Side-chain changes in a minibinder designed against carboxyvinyl-carboxyphosphonate phosphorylmutase

The target is carboxyvinyl-carboxyphosphonate phosphorylmutase from Enterobacteriaceae, possibly a single domain of it.

Target sequence: MMNFALLHQQDGPLLIANVWDVSSARTAQAAGYQAMGTSSAAIAATYGYDDGDGITFAELHHLLVRLRACCPLPLTVDMEYGYGESPEQIIDNLLTLAELGVAGANLEDSRVQQGKRMLRILLNLHHY

Starting binder sequence: MTTTAIVKLSSGNEFVLQFRFSDDKDITVTERYTVDDDGNKYLTLTFTDDDGDVRFTITFKLN

Modelled complex:
Amino acid sequence: MMNFALLHQQDGPLLIANVWDVSSARTAQAAGYQAMGTSSAAIAATYGYDDGDGITFAELHHLLVRLRACCPLPLTVDMEYGYGESPEQIIDNLLTLAELGVAGANLEDSRVQQGKRMLRILLNLHHY
Amino acid sequence: MTTTAIVKLSSGNEFVLQFRFSDDKDITVTERYTVDDDGNKYLTLTFTDDDGDVRFTITFKLN
Repeated sequence: MMNFALLHQQDGPLLIANVWDVSSARTAQAAGYQAMGTSSAAIAATYGYDDGDGITFAELHHLLVRLRACCPLPLTVDMEYGYGESPEQIIDNLLTLAELGVAGANLEDSRVQQGKRMLRILLNLHHY
Repeated sequence: MTTTAIVKLSSGNEFVLQFRFSDDKDITVTERYTVDDDGNKYLTLTFTDDDGDVRFTITFKLN
């Protein structure tokens, strides 16, 4: 299976499927997708969350463990704002994903919380 | 604007970090490799905007 970083360097379109459980991941693999990415909205809906009540990092992590165990496609993870209240938490969450062997993560410096426009996170701290 | 960094871990696995910054500033990623006194190897990624402000930094242990 081709490495996710190499897929970004290839000519032509990159086929990434949105997934939210092992069943959707296996369907994507059978359909010939080269990689998969989590859909935060679909995961939240599957877990029964309403608007503004996203999943927890613990719930995301448990799903990622199952995806890594059950489907060999490279997996990139929508981390939104990082699932943390501090730069340190966000960094620790990222490092946890890297150790789990996911192929990548997407972060942004903003979030919507309870309908209120987001705080801009200045991340100037790191941990091993 | 989305900024991408690729980290090659000593296990041979690669990790692609993509960070979207909501303002219109240009972001530069710098890579710094270090080794401590015990021989542990690290890669520090620093995301700096065009005003010189550090927007994000993260250190991966490579071994």

All structures and binding effects described here are computed, and none comes from experiment.

The first candidate carries F19->M on the binder's second strand, where F19 lies against target L107, E108 and D109. The change is disfavored by the calculation, and the starting design remains the running best. M19 touches the same residues, but the pose shifts: binder R55 loses its salt bridge to target D109, and binder F56 and I58 leave target I91. A flexible methionine probably seats the strand less precisely than a rigid ring does.

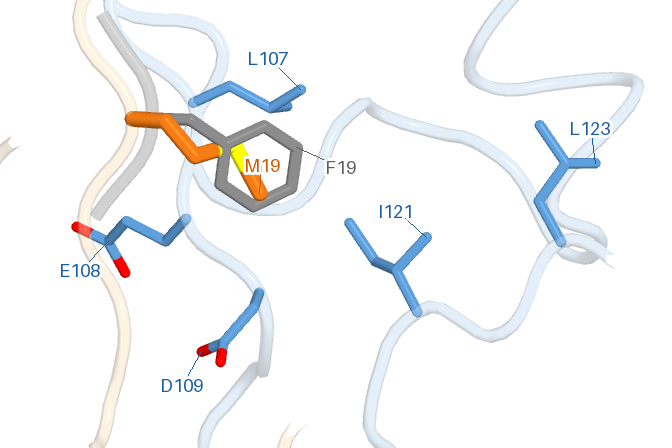
F19->M beside target L107, E108 and D109, with the old side chain in gray, the new one in orange and target residues in blue. Only one of the repeated predictions is pictured each time, with dashes for its possible hydrogen bonds; some don't hold up in repeat predictions, and the text doesn't count them.

F56->S alters the binder's fifth strand, where F56 rests on I91 and L94 of a target helix. The calculation rates it about level with the running best, and it is not kept. S56 contacts target L123 instead, and the salt bridge from binder R55 is lost. Binder F60 now reaches target I91 and binder F15 adds target L97 and A103, which may compensate for the missing ring.

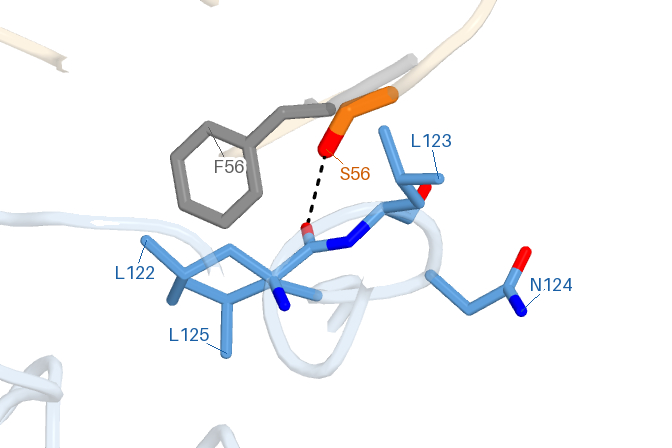
F56->S near target L122, L123, N124 and L125, with the old binder overlaid on the new pose.

T59->E, also on the fifth strand, replaces a threonine that touches the target's terminal Y128. The score is essentially unchanged, and T59 stays. E59 only grazes target L95 and Y128, suggesting that the original contact contributes little and that a charge is tolerated here.

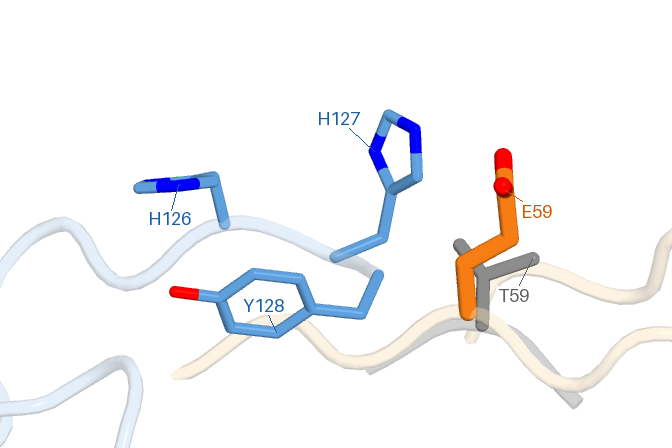
T59->E near target H126, H127 and Y128.

N13->I changes a second-strand residue that has no consistent contact with the target. This candidate is far inferior by the score and is discarded. I13 does reach target A98, but binder F56 loses target I91, and binder I58 loses target L94 and L95. The added hydrophobic contact appears to come at the expense of the fifth strand's fit against the same helix.

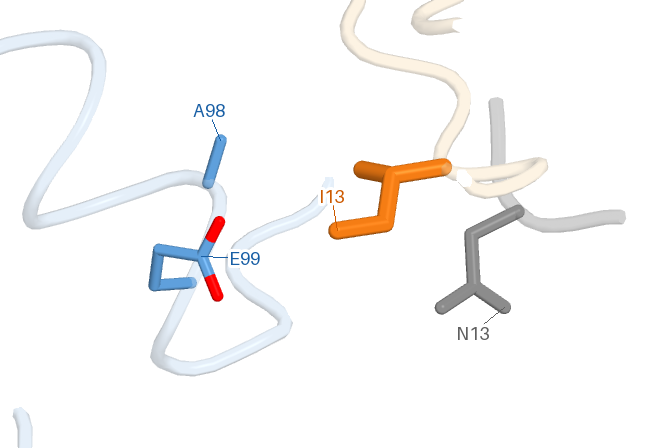
N13->I near target A98 and E99.

With F19->R, the binder again gives up the ring that lies on target L107, E108 and D109. The calculation strongly disfavors the result, and F19 is retained. No reliable binding arrangement is predicted, so there are no new contacts to interpret. Although the nearby acids might seem to invite arginine, the position probably needs a nonpolar group against target L107.

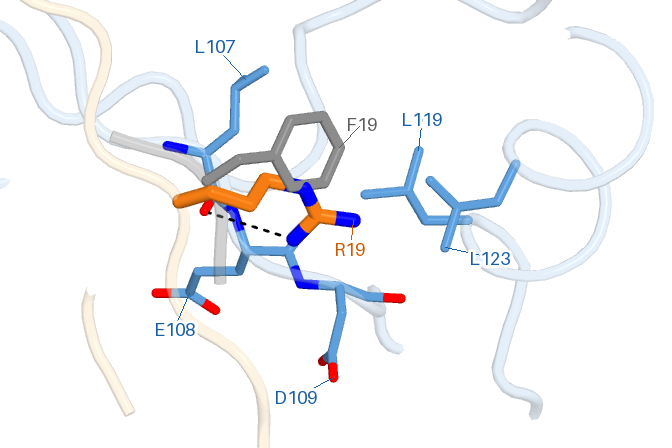
F19->R with target L107, E108, D109, L119 and L123.

L17->V shortens a second-strand side chain that meets target L94. The candidate is inferior by the score, leaving the running best as it is. V17 makes only a marginal contact with target A105. Valine suits a strand, but it is apparently too short to span the gap to the target helix.

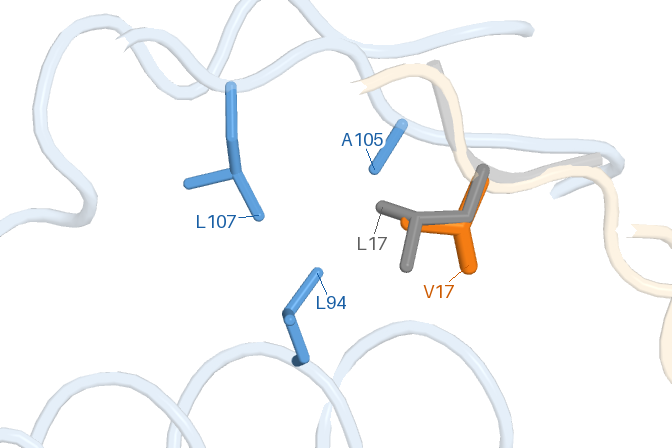
L17->V with target L94, A105 and L107.

F15->W enlarges a second-strand ring that sits among target A98, V102, G104 and A105. It is disfavored by a wide margin and is not carried forward. W15 touches target L94, V102, A103, G104 and A105 and forms a hydrogen bond to the V102 backbone, but it leaves A98, and binder I58 loses target L95. The larger indole may lever the binder away from the helix, at a cost the hydrogen bond does not repay.

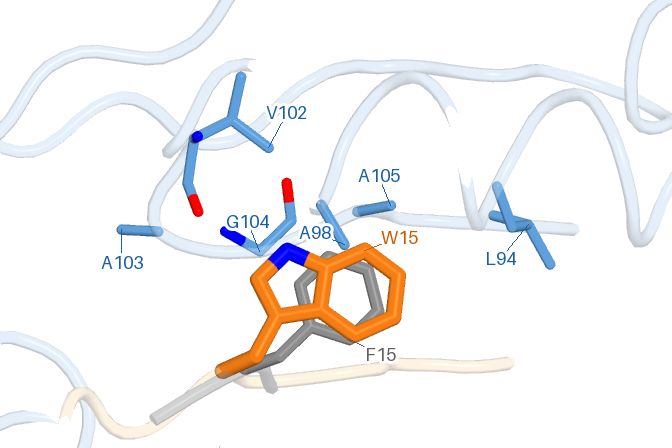
F15->W among target L94, A98, V102, A103, G104 and A105.

F56->H puts a smaller, polar ring in place of the fifth-strand phenylalanine on target I91 and L94. The calculation shows no clear preference, so F56 remains. H56 contacts target L123 and hydrogen-bonds to its backbone. As with serine, binder F60 moves onto target I91 and the binder R55 salt bridge disappears, so this design seems able to rearrange around the loss of F56.

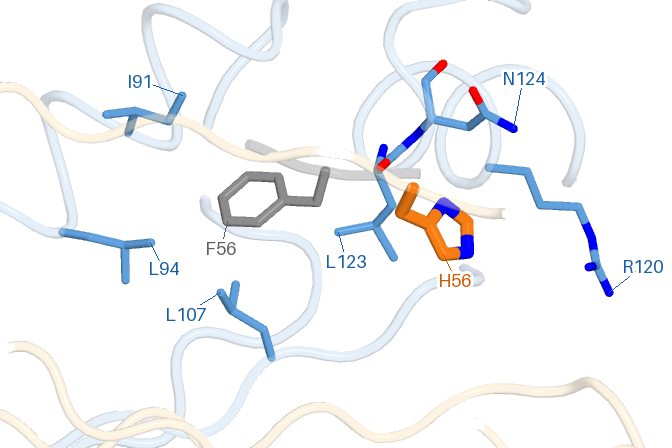
F56->H with target I91, L94, L107, R120, L123 and N124.

R20->Q changes a second-strand residue whose backbone hydrogen-bonds to target L107 and D109. The two designs are comparable by the score, and the change is not adopted. Q20 preserves that pairing and also touches target E108. Because the bonds come from the main chain, the arginine's charge is probably dispensable.

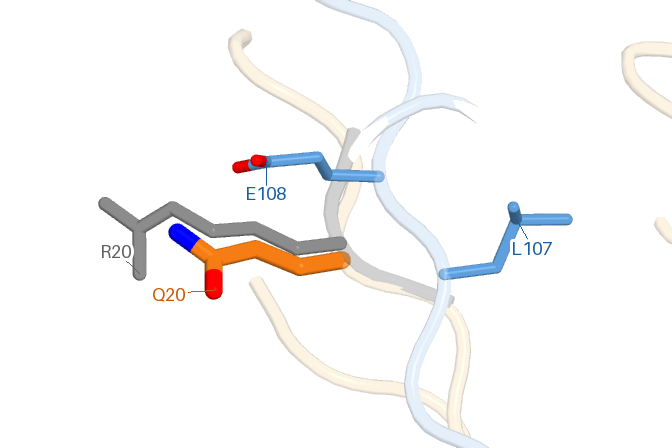
R20->Q beside target L107 and E108.

F21->V replaces a second-strand ring that lies against target D109. This change is favored by the calculation, and the candidate becomes the running best. V21 still touches D109. Binder F19 loses target E108, while binder F56 extends its contacts to target L107 and L122. An aromatic ring offers little to an aspartate, and the compact valine may let the fifth strand settle further into the hydrophobic surface.

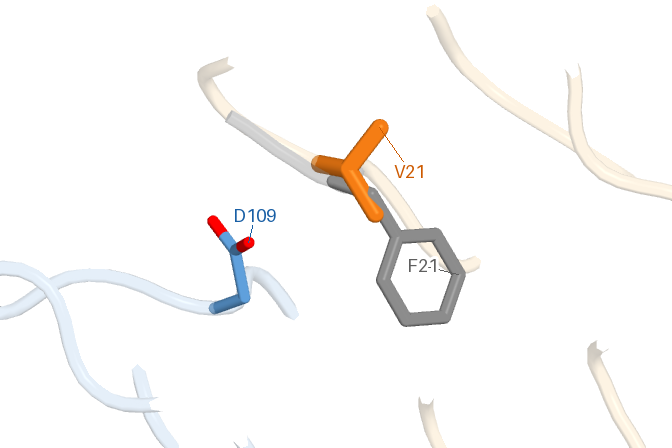
F21->V beside target D109.

On the design carrying V21, L9->Y changes a first-strand leucine that contacts target A98. The result is superior by the score and takes over as the running best, now with both Y9 and V21. Y9 itself only brushes A98, but binder F15 gains a contact with target L94. The benefit may therefore be indirect, with the tyrosine helping to position F15.

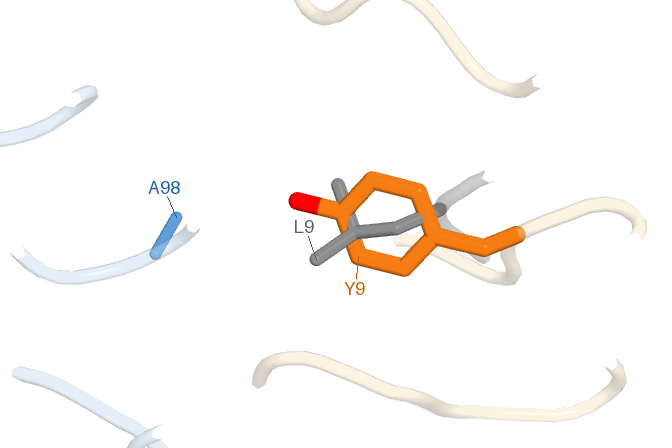
L9->Y near target A98.

D49->A removes a charge from the binder's fourth strand, where D49 forms a salt bridge with target R120 in the running best. The calculation disfavors it heavily, and D49 is kept. A49 has no persistent target contact. Binder F15 and L17 both lose target L94, and binder E14 loses target A5, despite some added contact with target A105 and D109. The salt bridge likely helps hold the whole binder in position.

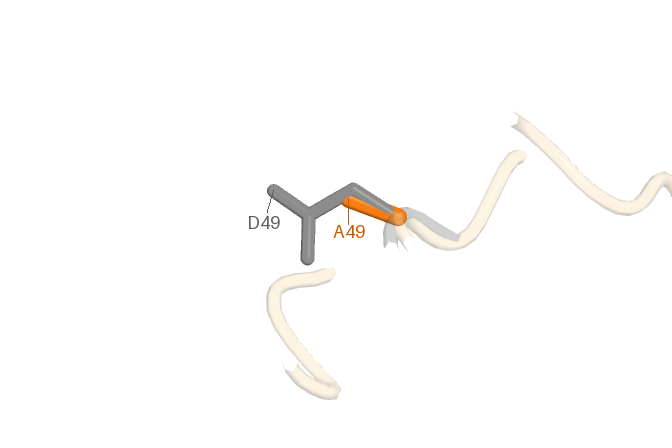
D49->A with the old binder overlaid on the new pose and no target residue close enough to be drawn.

F56->H is next applied to the design with Y9 and V21, in which F56 contacts target I91, L94, L107 and L122. Here it is far inferior by the score and is set aside. H56 retains only I91. Binder D49 and D53 lose their salt bridges to target R120, and binder S22 loses a hydrogen bond to target E108. The same change made little difference earlier, which suggests that the phenylalanine matters much more once it is surrounded by leucines.

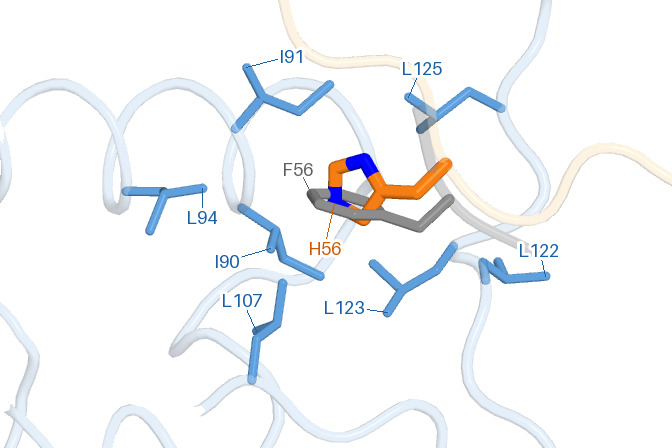
F56->H with target I90, I91, L94, L107, L122, L123 and L125.

F19->Y adds a hydroxyl to the second-strand ring, which now contacts target L107, D109 and L122. The candidate falls far below the running best and is dropped. The model cannot place it on the target with confidence. One plausible reason is that the site has neither room nor a partner for the hydroxyl. With the methionine and arginine results, this points to a need for a ring that is both rigid and nonpolar.

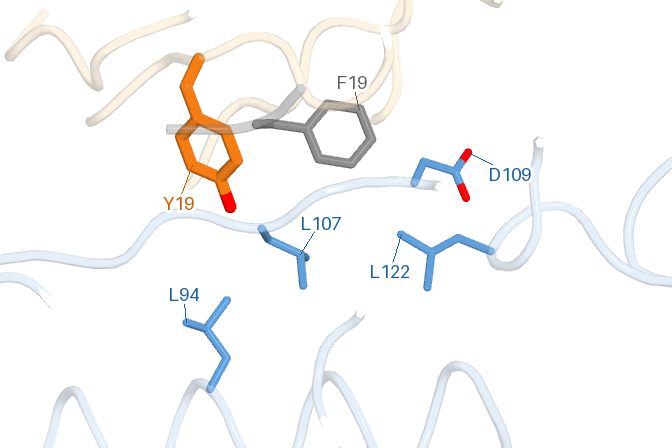
F19->Y overlaid on the earlier design's pose, with target L94, L107, D109 and L122.

T59->V swaps a hydroxyl for a methyl group on the fifth strand, where T59 now only skims target L95. The change is strongly disfavored by the calculation, and threonine stays. No dependable pose emerges, and so slight an original contact does not explain the result. Glutamate was tolerated in the starting design, so polarity may matter here, although the two backgrounds differ.

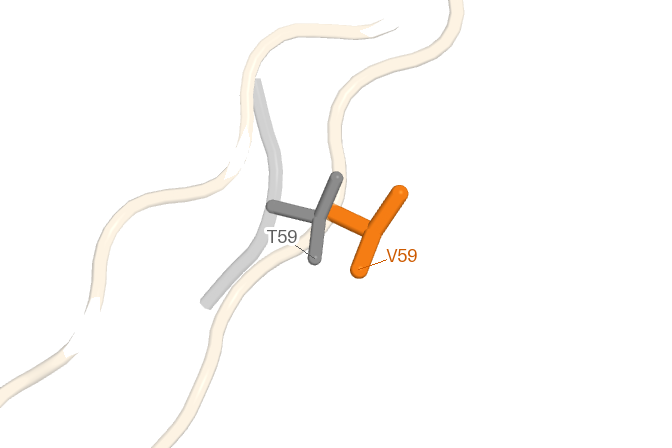
T59->V overlaid on the earlier design's pose, with no target residue close enough to be drawn.

V16->T changes a second-strand residue that touches target F4 and A5 and pairs through its backbone with target A103 and A105. The score hardly distinguishes it from the running best, which is retained. T16 keeps the backbone bonds and the F4 contact, though both it and binder E14 lose target A5. Threonine's similar branched shape probably preserves what matters most.

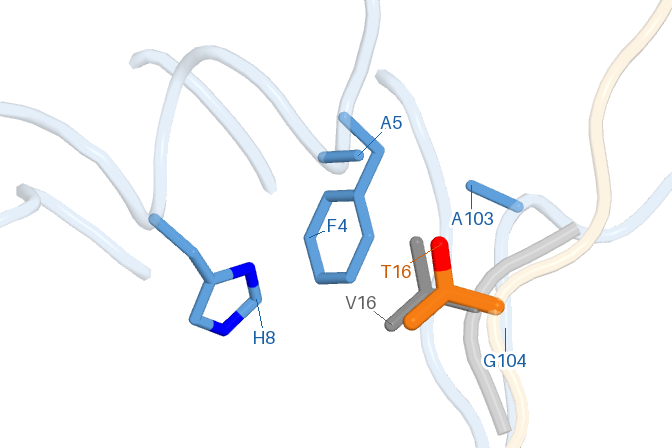
V16->T with target F4, A5, H8, A103 and G104.

The best design overall carries L9->Y and F21->V. It is far superior to the starting design by the score, and its interface is predicted with confidence.

Final binder sequence: MTTTAIVKYSSGNEFVLQFRVSDDKDITVTERYTVDDDGNKYLTLTFTDDDGDVRFTITFKLN

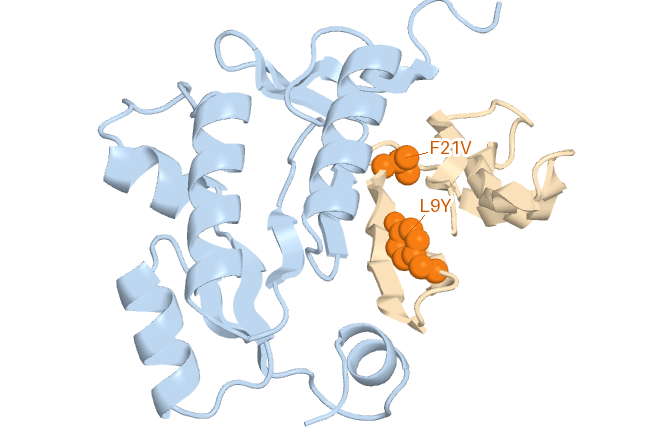
The whole final complex, with the target in pale blue, the binder in pale orange and the side chains that differ from the start as orange spheres.

For this target, the predictions favor a binder strand that pairs with the backbone from target A103 to D109, here through binder V16, Q18 and R20. Positions 16 and 20 accept the similar-sized polar replacements tried. The hydrophobic contacts are more demanding. The predictions favor phenylalanine at binder 15, near target A98 and V102, leucine at 17 to reach target L94, and phenylalanine at 19 against target L107 and L122. They also favor phenylalanine at binder 56 once it sits among target I91, L94, L107 and L122, with binder I58 and F60 covering more of the helix through target L95.

Around this core, the predictions favor an acid at binder 49 facing target R120, which binder D23 and D53 also engage, along with a compact valine at 21 and tyrosine at 9. They argue against a larger ring at 15, a shorter side chain at 17, a flexible, charged or hydroxyl-bearing residue at 19, and histidine at 56 in the improved design. They also argue against isoleucine at 13 and valine at 59, where replacing a polar residue at the edge of the interface with a hydrophobic one sharply worsens predicted binding.